Mutating a nanobody against glucose-6-phosphate isomerase

The target was glucose-6-phosphate isomerase from Bacteroidota: MTTHTALSSITFFSDDLKGKEVINKVTSIGLLKDVFADEKSRAAIDQDKLVYEVQAYLPVQEGTLGGLYLGITKIHPGKVADEYFMTRGHFHELSDRAEYYWGIKGEGYLILMDRDRNTRMEKMTEGSLHYIQAHTAHRVVNTGNSILSFGACWPSDAGHDYKEIADHGFSARLMDQNGNPELVVV

The starting nanobody, numbered sequentially rather than by an antibody scheme, was: QWQLVESGGGLVQAGGSLRLSCTASGFTLSSYISGWYRQTAGNEREWVAFIFIGGGTYYADSVKGRFTISRDNAKNTVYLQMNSLKPEDTAVYYCAALLIISPHGDLFALYWGQGTPVTVSS

Predicted complex (target, then binder):
Amino acid sequence: MTTHTALSSITFFSDDLKGKEVINKVTSIGLLKDVFADEKSRAAIDQDKLVYEVQAYLPVQEGTLGGLYLGITKIHPGKVADEYFMTRGHFHELSDRAEYYWGIKGEGYLILMDRDRNTRMEKMTEGSLHYIQAHTAHRVVNTGNSILSFGACWPSDAGHDYKEIADHGFSARLMDQNGNPELVVV
Amino acid sequence: QWQLVESGGGLVQAGGSLRLSCTASGFTLSSYISGWYRQTAGNEREWVAFIFIGGGTYYADSVKGRFTISRDNAKNTVYLQMNSLKPEDTAVYYCAALLIISPHGDLFALYWGQGTPVTVSS
Repeated sequence: MTTHTALSSITFFSDDLKGKEVINKVTSIGLLKDVFADEKSRAAIDQDKLVYEVQAYLPVQEGTLGGLYLGITKIHPGKVADEYFMTRGHFHELSDRAEYYWGIKGEGYLILMDRDRNTRMEKMTEGSLHYIQAHTAHRVVNTGNSILSFGACWPSDAGHDYKEIADHGFSARLMDQNGNPELVVV
Repeated sequence: QWQLVESGGGLVQAGGSLRLSCTASGFTLSSYISGWYRQTAGNEREWVAFIFIGGGTYYADSVKGRFTISRDNAKNTVYLQMNSLKPEDTAVYYCAALLIISPHGDLFALYWGQGTPVTVSS
């Protein structure tokens, strides 16, 4: 019988997730067609301009019961017309699946929309912790002048209602109104 | 060890049909969004069709009405039926298994096949 102690292959300091199994992905303006309210303004921006990027650790297959994924997201500062840079967003498809997000650096908002399209927001800052209930669409918006970084832990068996967001969008958008972030009902 | 293997590509006359197949090994394909992409020389891969875990299907405007994506869970296989083919459909076709990165809502291709070339002659 052999007993062995192994070092972790993944490290996590501040907003940096490192390891050979960490997946890195960037999302540029060009990949967000029809996501922002003003598509003409979006199309006029350098299509390679970065909007957000993720480091993700996906240790199990999608759909694994009881599995967890972890990632760190960085949202660059910027706007499309008056609308702040943001993640695309989605609904959880499977019932009773929740997520945790936490702010690391910068500032912004987590926009939450339930199945009845009631919308609210939670301020995201360094040290903030956000419980996202099942059946809740979510989107993170950078309202600051620097990168907003946050961590996330989500289930490997959570379904996603991509069509609902792609077809119907969010009920409200976070807009810069005379220098102030305001949630604008649509 | 995870693999996606495409088959069914080839040369076909305009107006003809082809059926592409993509079989997964080492994982359960129906636990992922399955999709087809295509790539012409000097261009980025572009999406063609997706089938979601719940069975919903989505198509790029350029192929809507001509292409059909389907899945046989027992065979761990996803198909792309391509009808009324045009010379513009000439590309290397790639199968992908995808998931949504939850904090983003973006589709991320976790696994790619090697590609199968399709040539549509006029």

All structures and outcomes here were predicted by computation, and none was measured in the laboratory.

Trial 1. The first baseline was the starting nanobody, which received Pro103Glu and Phe108Tyr in its CDR3 loop. Pro103 had rested against the target's Tyr101, Phe150, Ala152 and Trp154, and Phe108 against its Ile23 and Lys25. The variant scored above the baseline and replaced it. Tyr108 kept the same partners, while Glu103 lay against target Tyr101, Trp154 and Glu99, despite sharing a negative charge with the last. The nanobody also shifted: its Ile101 reached target Ile23 and left Trp154, its Tyr32 no longer packed against Glu62, and its Ser102 lost a hydrogen bond to Glu99. These contacts did not readily explain the gain, and neither mutation could be credited alone.

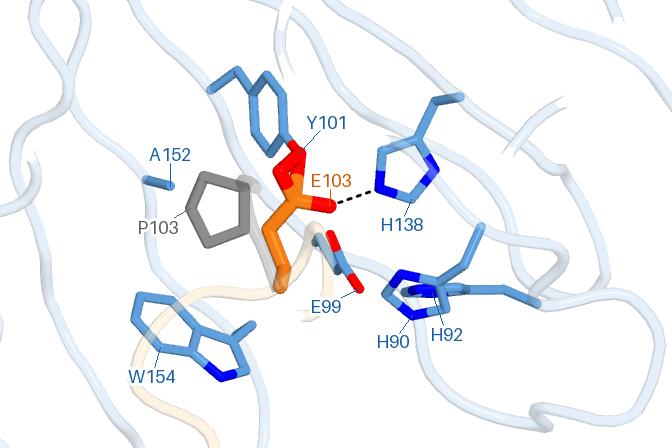
Pro103Glu is shown near target Glu99, Tyr101 and Trp154, with the old side chain in gray, the new one in orange and the target's residues in blue. Throughout, dashed lines are the polar contacts of just the one model drawn; the text goes by what most predictions agree on, which may be fewer bonds.

Trial 2. Ser102Leu and Asp106Leu replaced two polar CDR3 residues with hydrophobic ones. Ser102 had touched target Val54, and Asp106 had both leaned on and hydrogen-bonded to target Tyr52. By the model, this variant was far less likely to bind, and the baseline was kept. No reliable placement on the target emerged, so there were no new contacts to inspect. A leucine side chain cannot make the aspartate's hydrogen bond, and the added bulk at position 102 may also have crowded the loop.

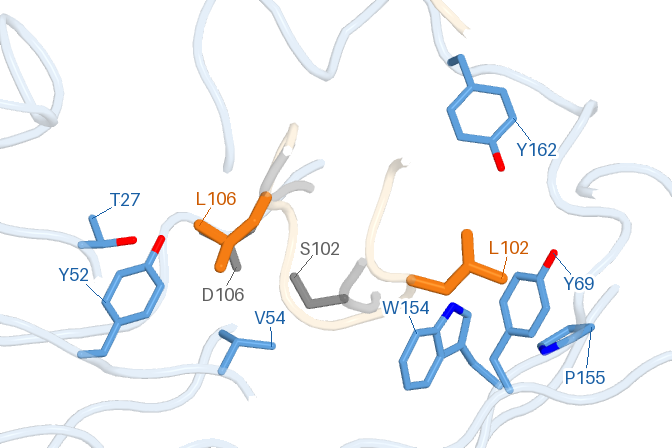
Ser102Leu and Asp106Leu are laid onto the baseline's pose, near target Thr27, Tyr52, Val54 and Trp154.

Trial 3. Tyr108Ile removed the CDR3 aromatic ring that had lain against target Ile23 and Lys25. The variant scored about level with the baseline and was not adopted. Ile108 still met Ile23 but no longer reached Lys25. This suggested that hydrophobic contact with Ile23 was enough here, and that the ring itself was dispensable.

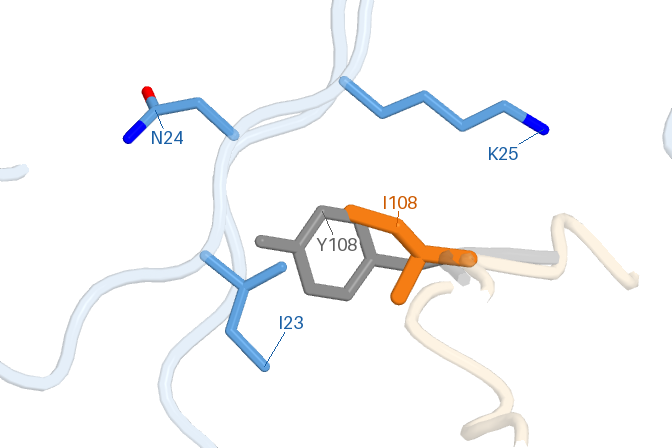
Tyr108Ile is shown beside target Ile23, Asn24 and Lys25.

Trial 4. Ser31Lys in CDR1 was paired with Asp106Pro in CDR3. Ser31 had only grazed target Gln61, whereas Asp106 had held its hydrogen bond to target Tyr52. The pair was far inferior by the score, and both mutations were dropped. The model could not settle on a bound arrangement. Proline lacks the aspartate's hydrogen-bonding group and restricts the backbone, so it may have disturbed CDR3, although a contribution from the lysine could not be excluded.

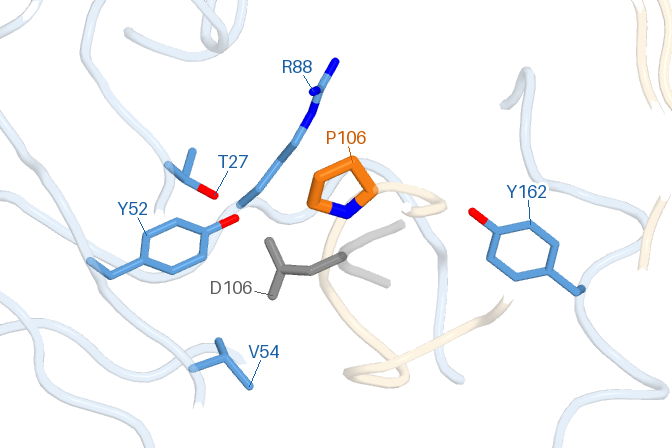
Asp106Pro is shown with target Thr27, Tyr52 and Arg88.

Trial 5. Ile101Gln put an amide in place of a CDR3 side chain that had nestled among target Ile23, Lys25, Val54, Ala56 and Leu58. The result was expected to be a much weaker binder, so the baseline stood. Its position on the target could not be predicted with confidence. Because this mutation came alone, the loss could be assigned to position 101. The surrounding patch was largely nonpolar, and a glutamine buried there would probably give up hydrogen bonds to water without finding replacements.

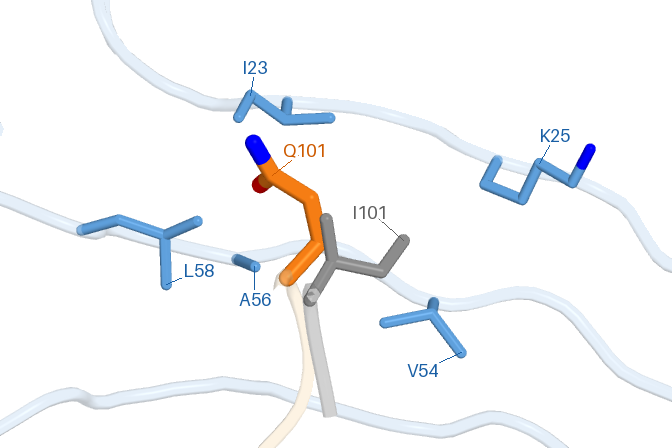
Ile101Gln is overlaid on the baseline's pose, among target Ile23, Lys25, Val54, Ala56 and Leu58.

Trial 6. Leu99Asp and Asp106Leu in effect swapped a hydrophobic and an acidic residue within CDR3. Leu99 had contacted target Leu58, and Asp106 had bonded to target Tyr52. This variant scored far below the baseline and was set aside. It yielded no dependable complex, but each mutation offered a plausible cause: one put a charge beside a nonpolar side chain, and the other removed a hydrogen bond.

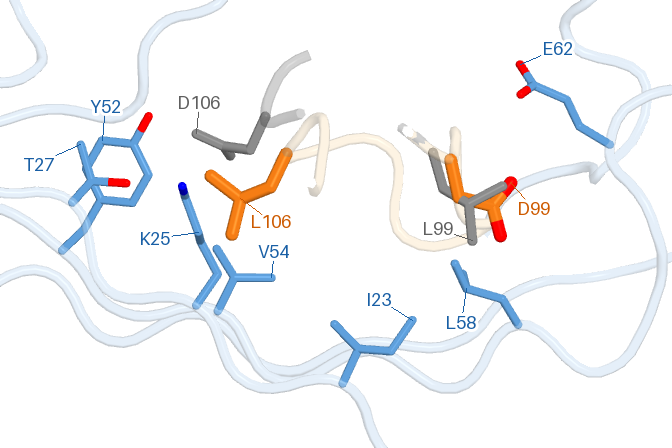
Leu99Asp and Asp106Leu are placed on the baseline's pose, with target Lys25, Tyr52 and Leu58 among the residues drawn.

Trial 7. Ser102Val changed only the small CDR3 residue that had sat against target Val54. The model judged the variant less likely to bind, and serine was retained. No trustworthy pose was found. Although a valine might seem a natural partner for another valine, it is bulkier than serine, branches close to the backbone and has no hydroxyl. Any of these differences could have made it a poorer fit for this part of the loop.

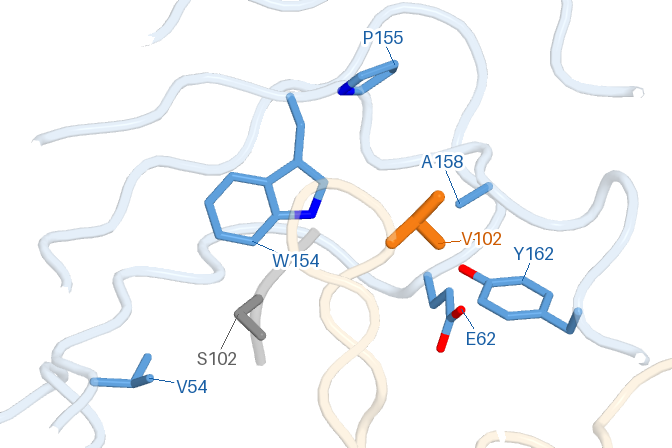
Ser102Val is superimposed on the baseline's pose, near target Val54, Trp154 and Pro155.

Trial 8. Phe52Arg introduced a positive charge in CDR2, where the phenyl ring had rested on target Tyr162 and Ile165. The variant was superior by the score and became the baseline. Arg52 formed salt bridges with target Glu62 and Glu93 and a hydrogen bond to His160. Nearby, the nanobody's Ile53 came against target Gln61 and its Tyr58 gained a hydrogen bond to Glu93, while its Ile100 lost contact with Tyr162. The likely reason for the gain was charge complementarity, since the long, basic side chain could engage acidic residues in a way that phenylalanine could not.

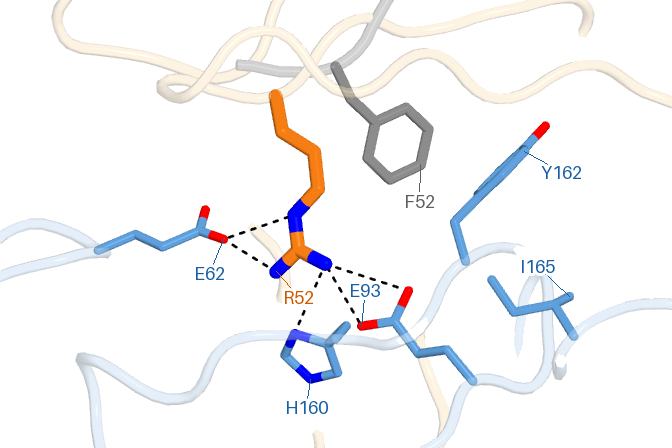
Phe52Arg is shown with target Glu62, Glu93, His160, Tyr162 and Ile165.

Trial 9. Glu103Asp shortened one CDR3 side chain, and Tyr108Phe took the hydroxyl off another. Glu103 had lain against target Glu99, Tyr101 and Trp154, and Tyr108 at this stage touched only Ile23. By the model, the variant was about as likely to bind as the baseline, which stayed in place. Asp103 made hydrogen bonds to target Tyr101 and His138 but remained near the negative charge of Glu99, and Phe108 kept the Ile23 contact. The new bonds brought no clear benefit, perhaps because the cost of holding one acid near another persisted.

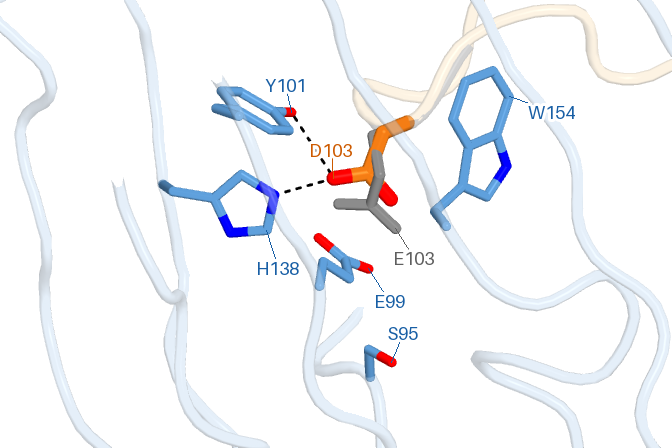
Glu103Asp is shown among target Glu99, Tyr101, His138 and Trp154.

Trial 10. In CDR2, Phe50Val shrank one side chain while Tyr58Trp enlarged another. Both old residues had touched target Phe91, and Tyr58 had also met Tyr162 and hydrogen-bonded to Glu93. The score was essentially unchanged, and neither mutation was carried forward. Val50 still reached Phe91. Trp58 preserved the tyrosine's interactions and added packing against target Glu93, Ile165 and Ala166. Either that broader contact was worth little, or it was offset by the smaller residue at position 50.

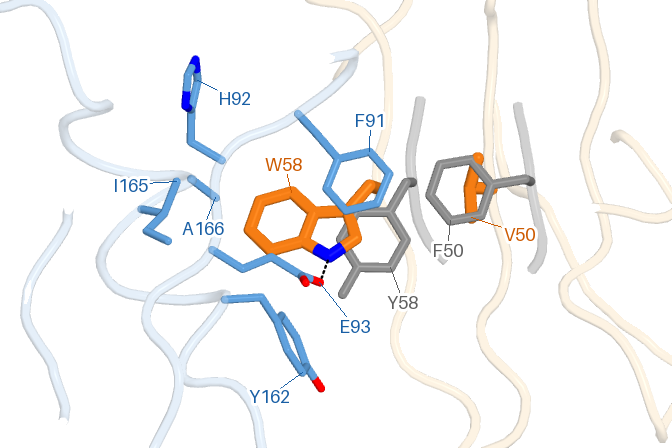
Phe50Val and Tyr58Trp are shown with target Phe91, Glu93, Tyr162, Ile165 and Ala166.

Trial 11. Phe50Ser in CDR2 and Leu99Asp in CDR3 made two hydrophobic positions polar. Their partners on the target had been Phe91 and Leu58, respectively. A much weaker binder was expected from this pair, and the baseline was retained. The nanobody was modelled in a different pose, with Ser50 just brushing target Glu62 and Asp99 forming a salt bridge to Lys25. Losing the nonpolar contacts probably undermined the earlier arrangement, and a salt bridge in the new one did not make up for it.

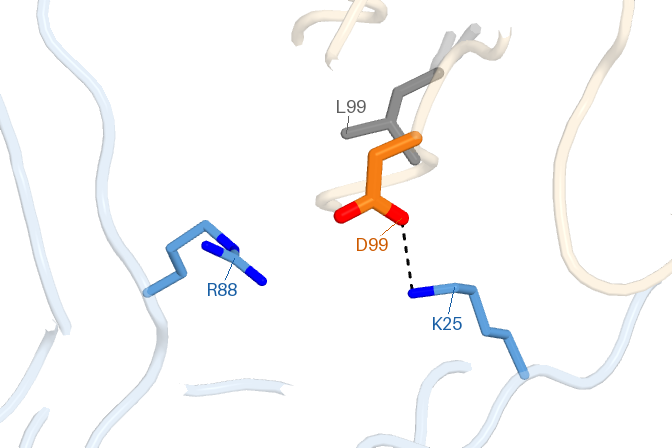
Leu99Asp is shown near target Lys25 and Arg88, with the baseline nanobody laid onto the variant's pose.

Trial 12. Tyr58Val in CDR2 came with Ser102Gly in CDR3. Tyr58 had contacted target Phe91 and Tyr162 and bonded to Glu93, while Ser102 had adjoined Val54. The variant scored below the baseline and was discarded. Val58 had no consistent partner on the target, and Gly102 made only marginal contact with Trp154. Both smaller residues thus gave up interactions, and glycine may also have loosened the loop, but their shares of the loss could not be separated.

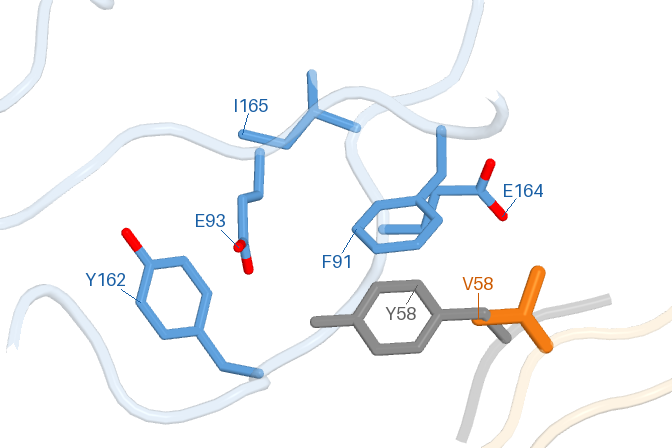
Tyr58Val is shown with target Phe91, Glu93 and Tyr162.

Trial 13. Ser102Thr added a methyl group to the CDR3 residue beside target Val54, and Tyr108Asp placed an acid where a ring had met target Ile23. By the score, the variant was far inferior, leaving the baseline unchanged. The model gave no convincing bound structure. Aspartate was probably a poor partner for the nonpolar Ile23, and threonine, which branches like valine, may have fitted badly at position 102.

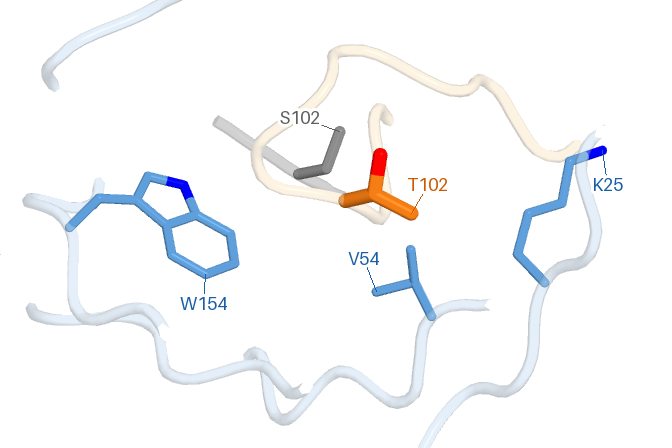
Ser102Thr is shown near target Lys25, Val54 and Trp154.

Trial 14. Glu103Pro restored the original proline in CDR3, and His104Trp enlarged its neighbor. Glu103 had sat against target Glu99, Tyr101 and Trp154, while His104 had touched Thr87 and shared a backbone hydrogen bond with Gly89. This variant was expected to be a stronger binder and was taken as the baseline. Pro103 lay against target Tyr101 and Trp154. Trp104 kept the backbone bond, added a hydrogen bond to target Tyr52, and fitted among Tyr52, Thr73, Thr87, Arg88, Tyr101 and Phe150. The larger ring probably filled this aromatic-rich pocket more fully, and removing the acid beside Glu99 may have relieved repulsion. Neither effect was tested alone.

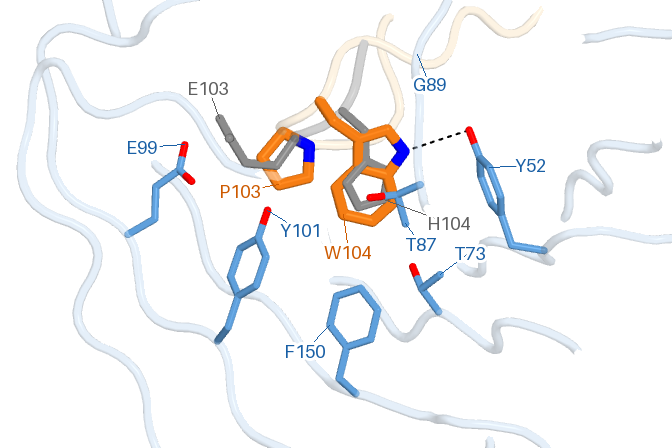
Glu103Pro and His104Trp are shown among target Tyr52, Thr73, Thr87, Gly89, Glu99, Tyr101 and Phe150.

Trial 15. Phe50Met and Tyr58Arg exchanged two CDR2 rings for flexible side chains. In this baseline, Phe50 had touched target Phe91, and Tyr58 only Tyr162. The variant scored roughly the same and was not taken forward. Met50 maintained the Phe91 contact, while Arg58 lay against Phe91 and formed salt bridges with target Glu93 and Glu164. The nanobody's Ile33 also reached target Glu62, but its Arg52 lost its interactions with His160. That loss, or the cost of stripping water from charged groups, may have cancelled the value of the new salt bridges.

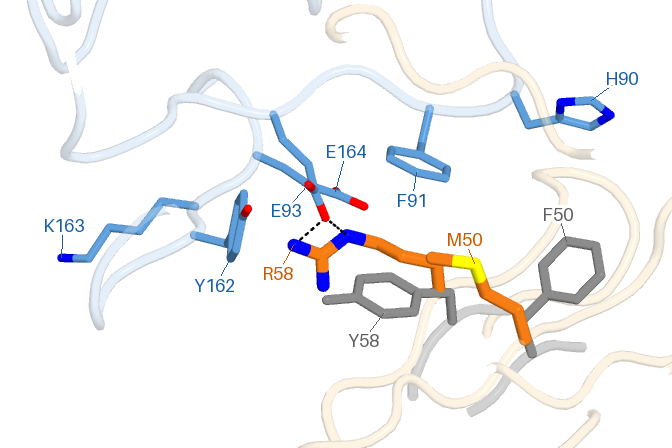
Phe50Met and Tyr58Arg are shown with target Phe91, Glu93, Tyr162 and Glu164.

The best design overall came from trial 14 and differed from the start by Phe52Arg, His104Trp and Phe108Tyr. It scored far above the starting nanobody, and its interface was predicted with moderate confidence.

Its sequence was: QWQLVESGGGLVQAGGSLRLSCTASGFTLSSYISGWYRQTAGNEREWVAFIRIGGGTYYADSVKGRFTISRDNAKNTVYLQMNSLKPEDTAVYYCAALLIISPWGDLYALYWGQGTPVTVSS

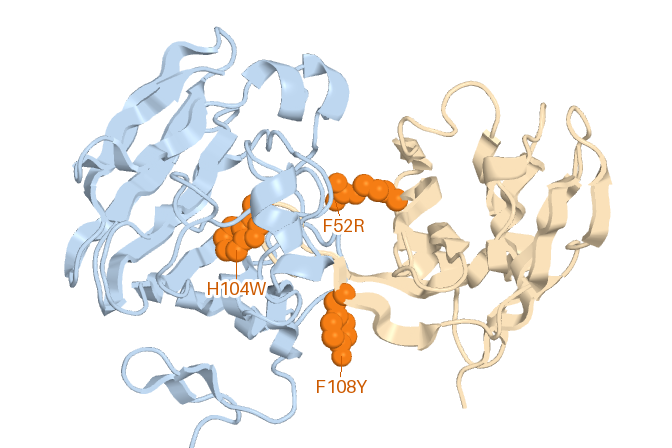
The whole final complex is shown with the target in pale blue, the nanobody in pale orange and the side chains that differ from the start as orange spheres.

Against this target, the predictions favored a largely hydrophobic CDR3 supported by a positive charge in CDR2. The clearest evidence came from single mutations, which supported the nanobody's nonpolar Ile101 on the patch around target Ile23, Val54 and Ala56, its small Ser102, and its Arg52 between target Glu62 and Glu93. Pro103 and Trp104 were favored as a pair, with the tryptophan in the pocket lined by target Tyr52, Tyr101 and Phe150. The nanobody's Leu99 against target Leu58, and its Asp106 bonded to target Tyr52, also appeared worth keeping, although each was changed only alongside another residue.

Other nanobody positions allowed more choice. Tyrosine, phenylalanine or isoleucine served at 108, phenylalanine, valine or methionine at 50, and a large residue such as tyrosine, tryptophan or arginine at 58. The predictions argued against glutamine at 101 and against every replacement tried at 102 or 106. Paired mutations also cast doubt on aspartate at 99 or 108, serine at 50 and valine at 58. Extra hydrogen bonds or salt bridges did not reliably help, and the designs that the predictions favored added them while keeping the main hydrophobic contacts of CDR3 in place.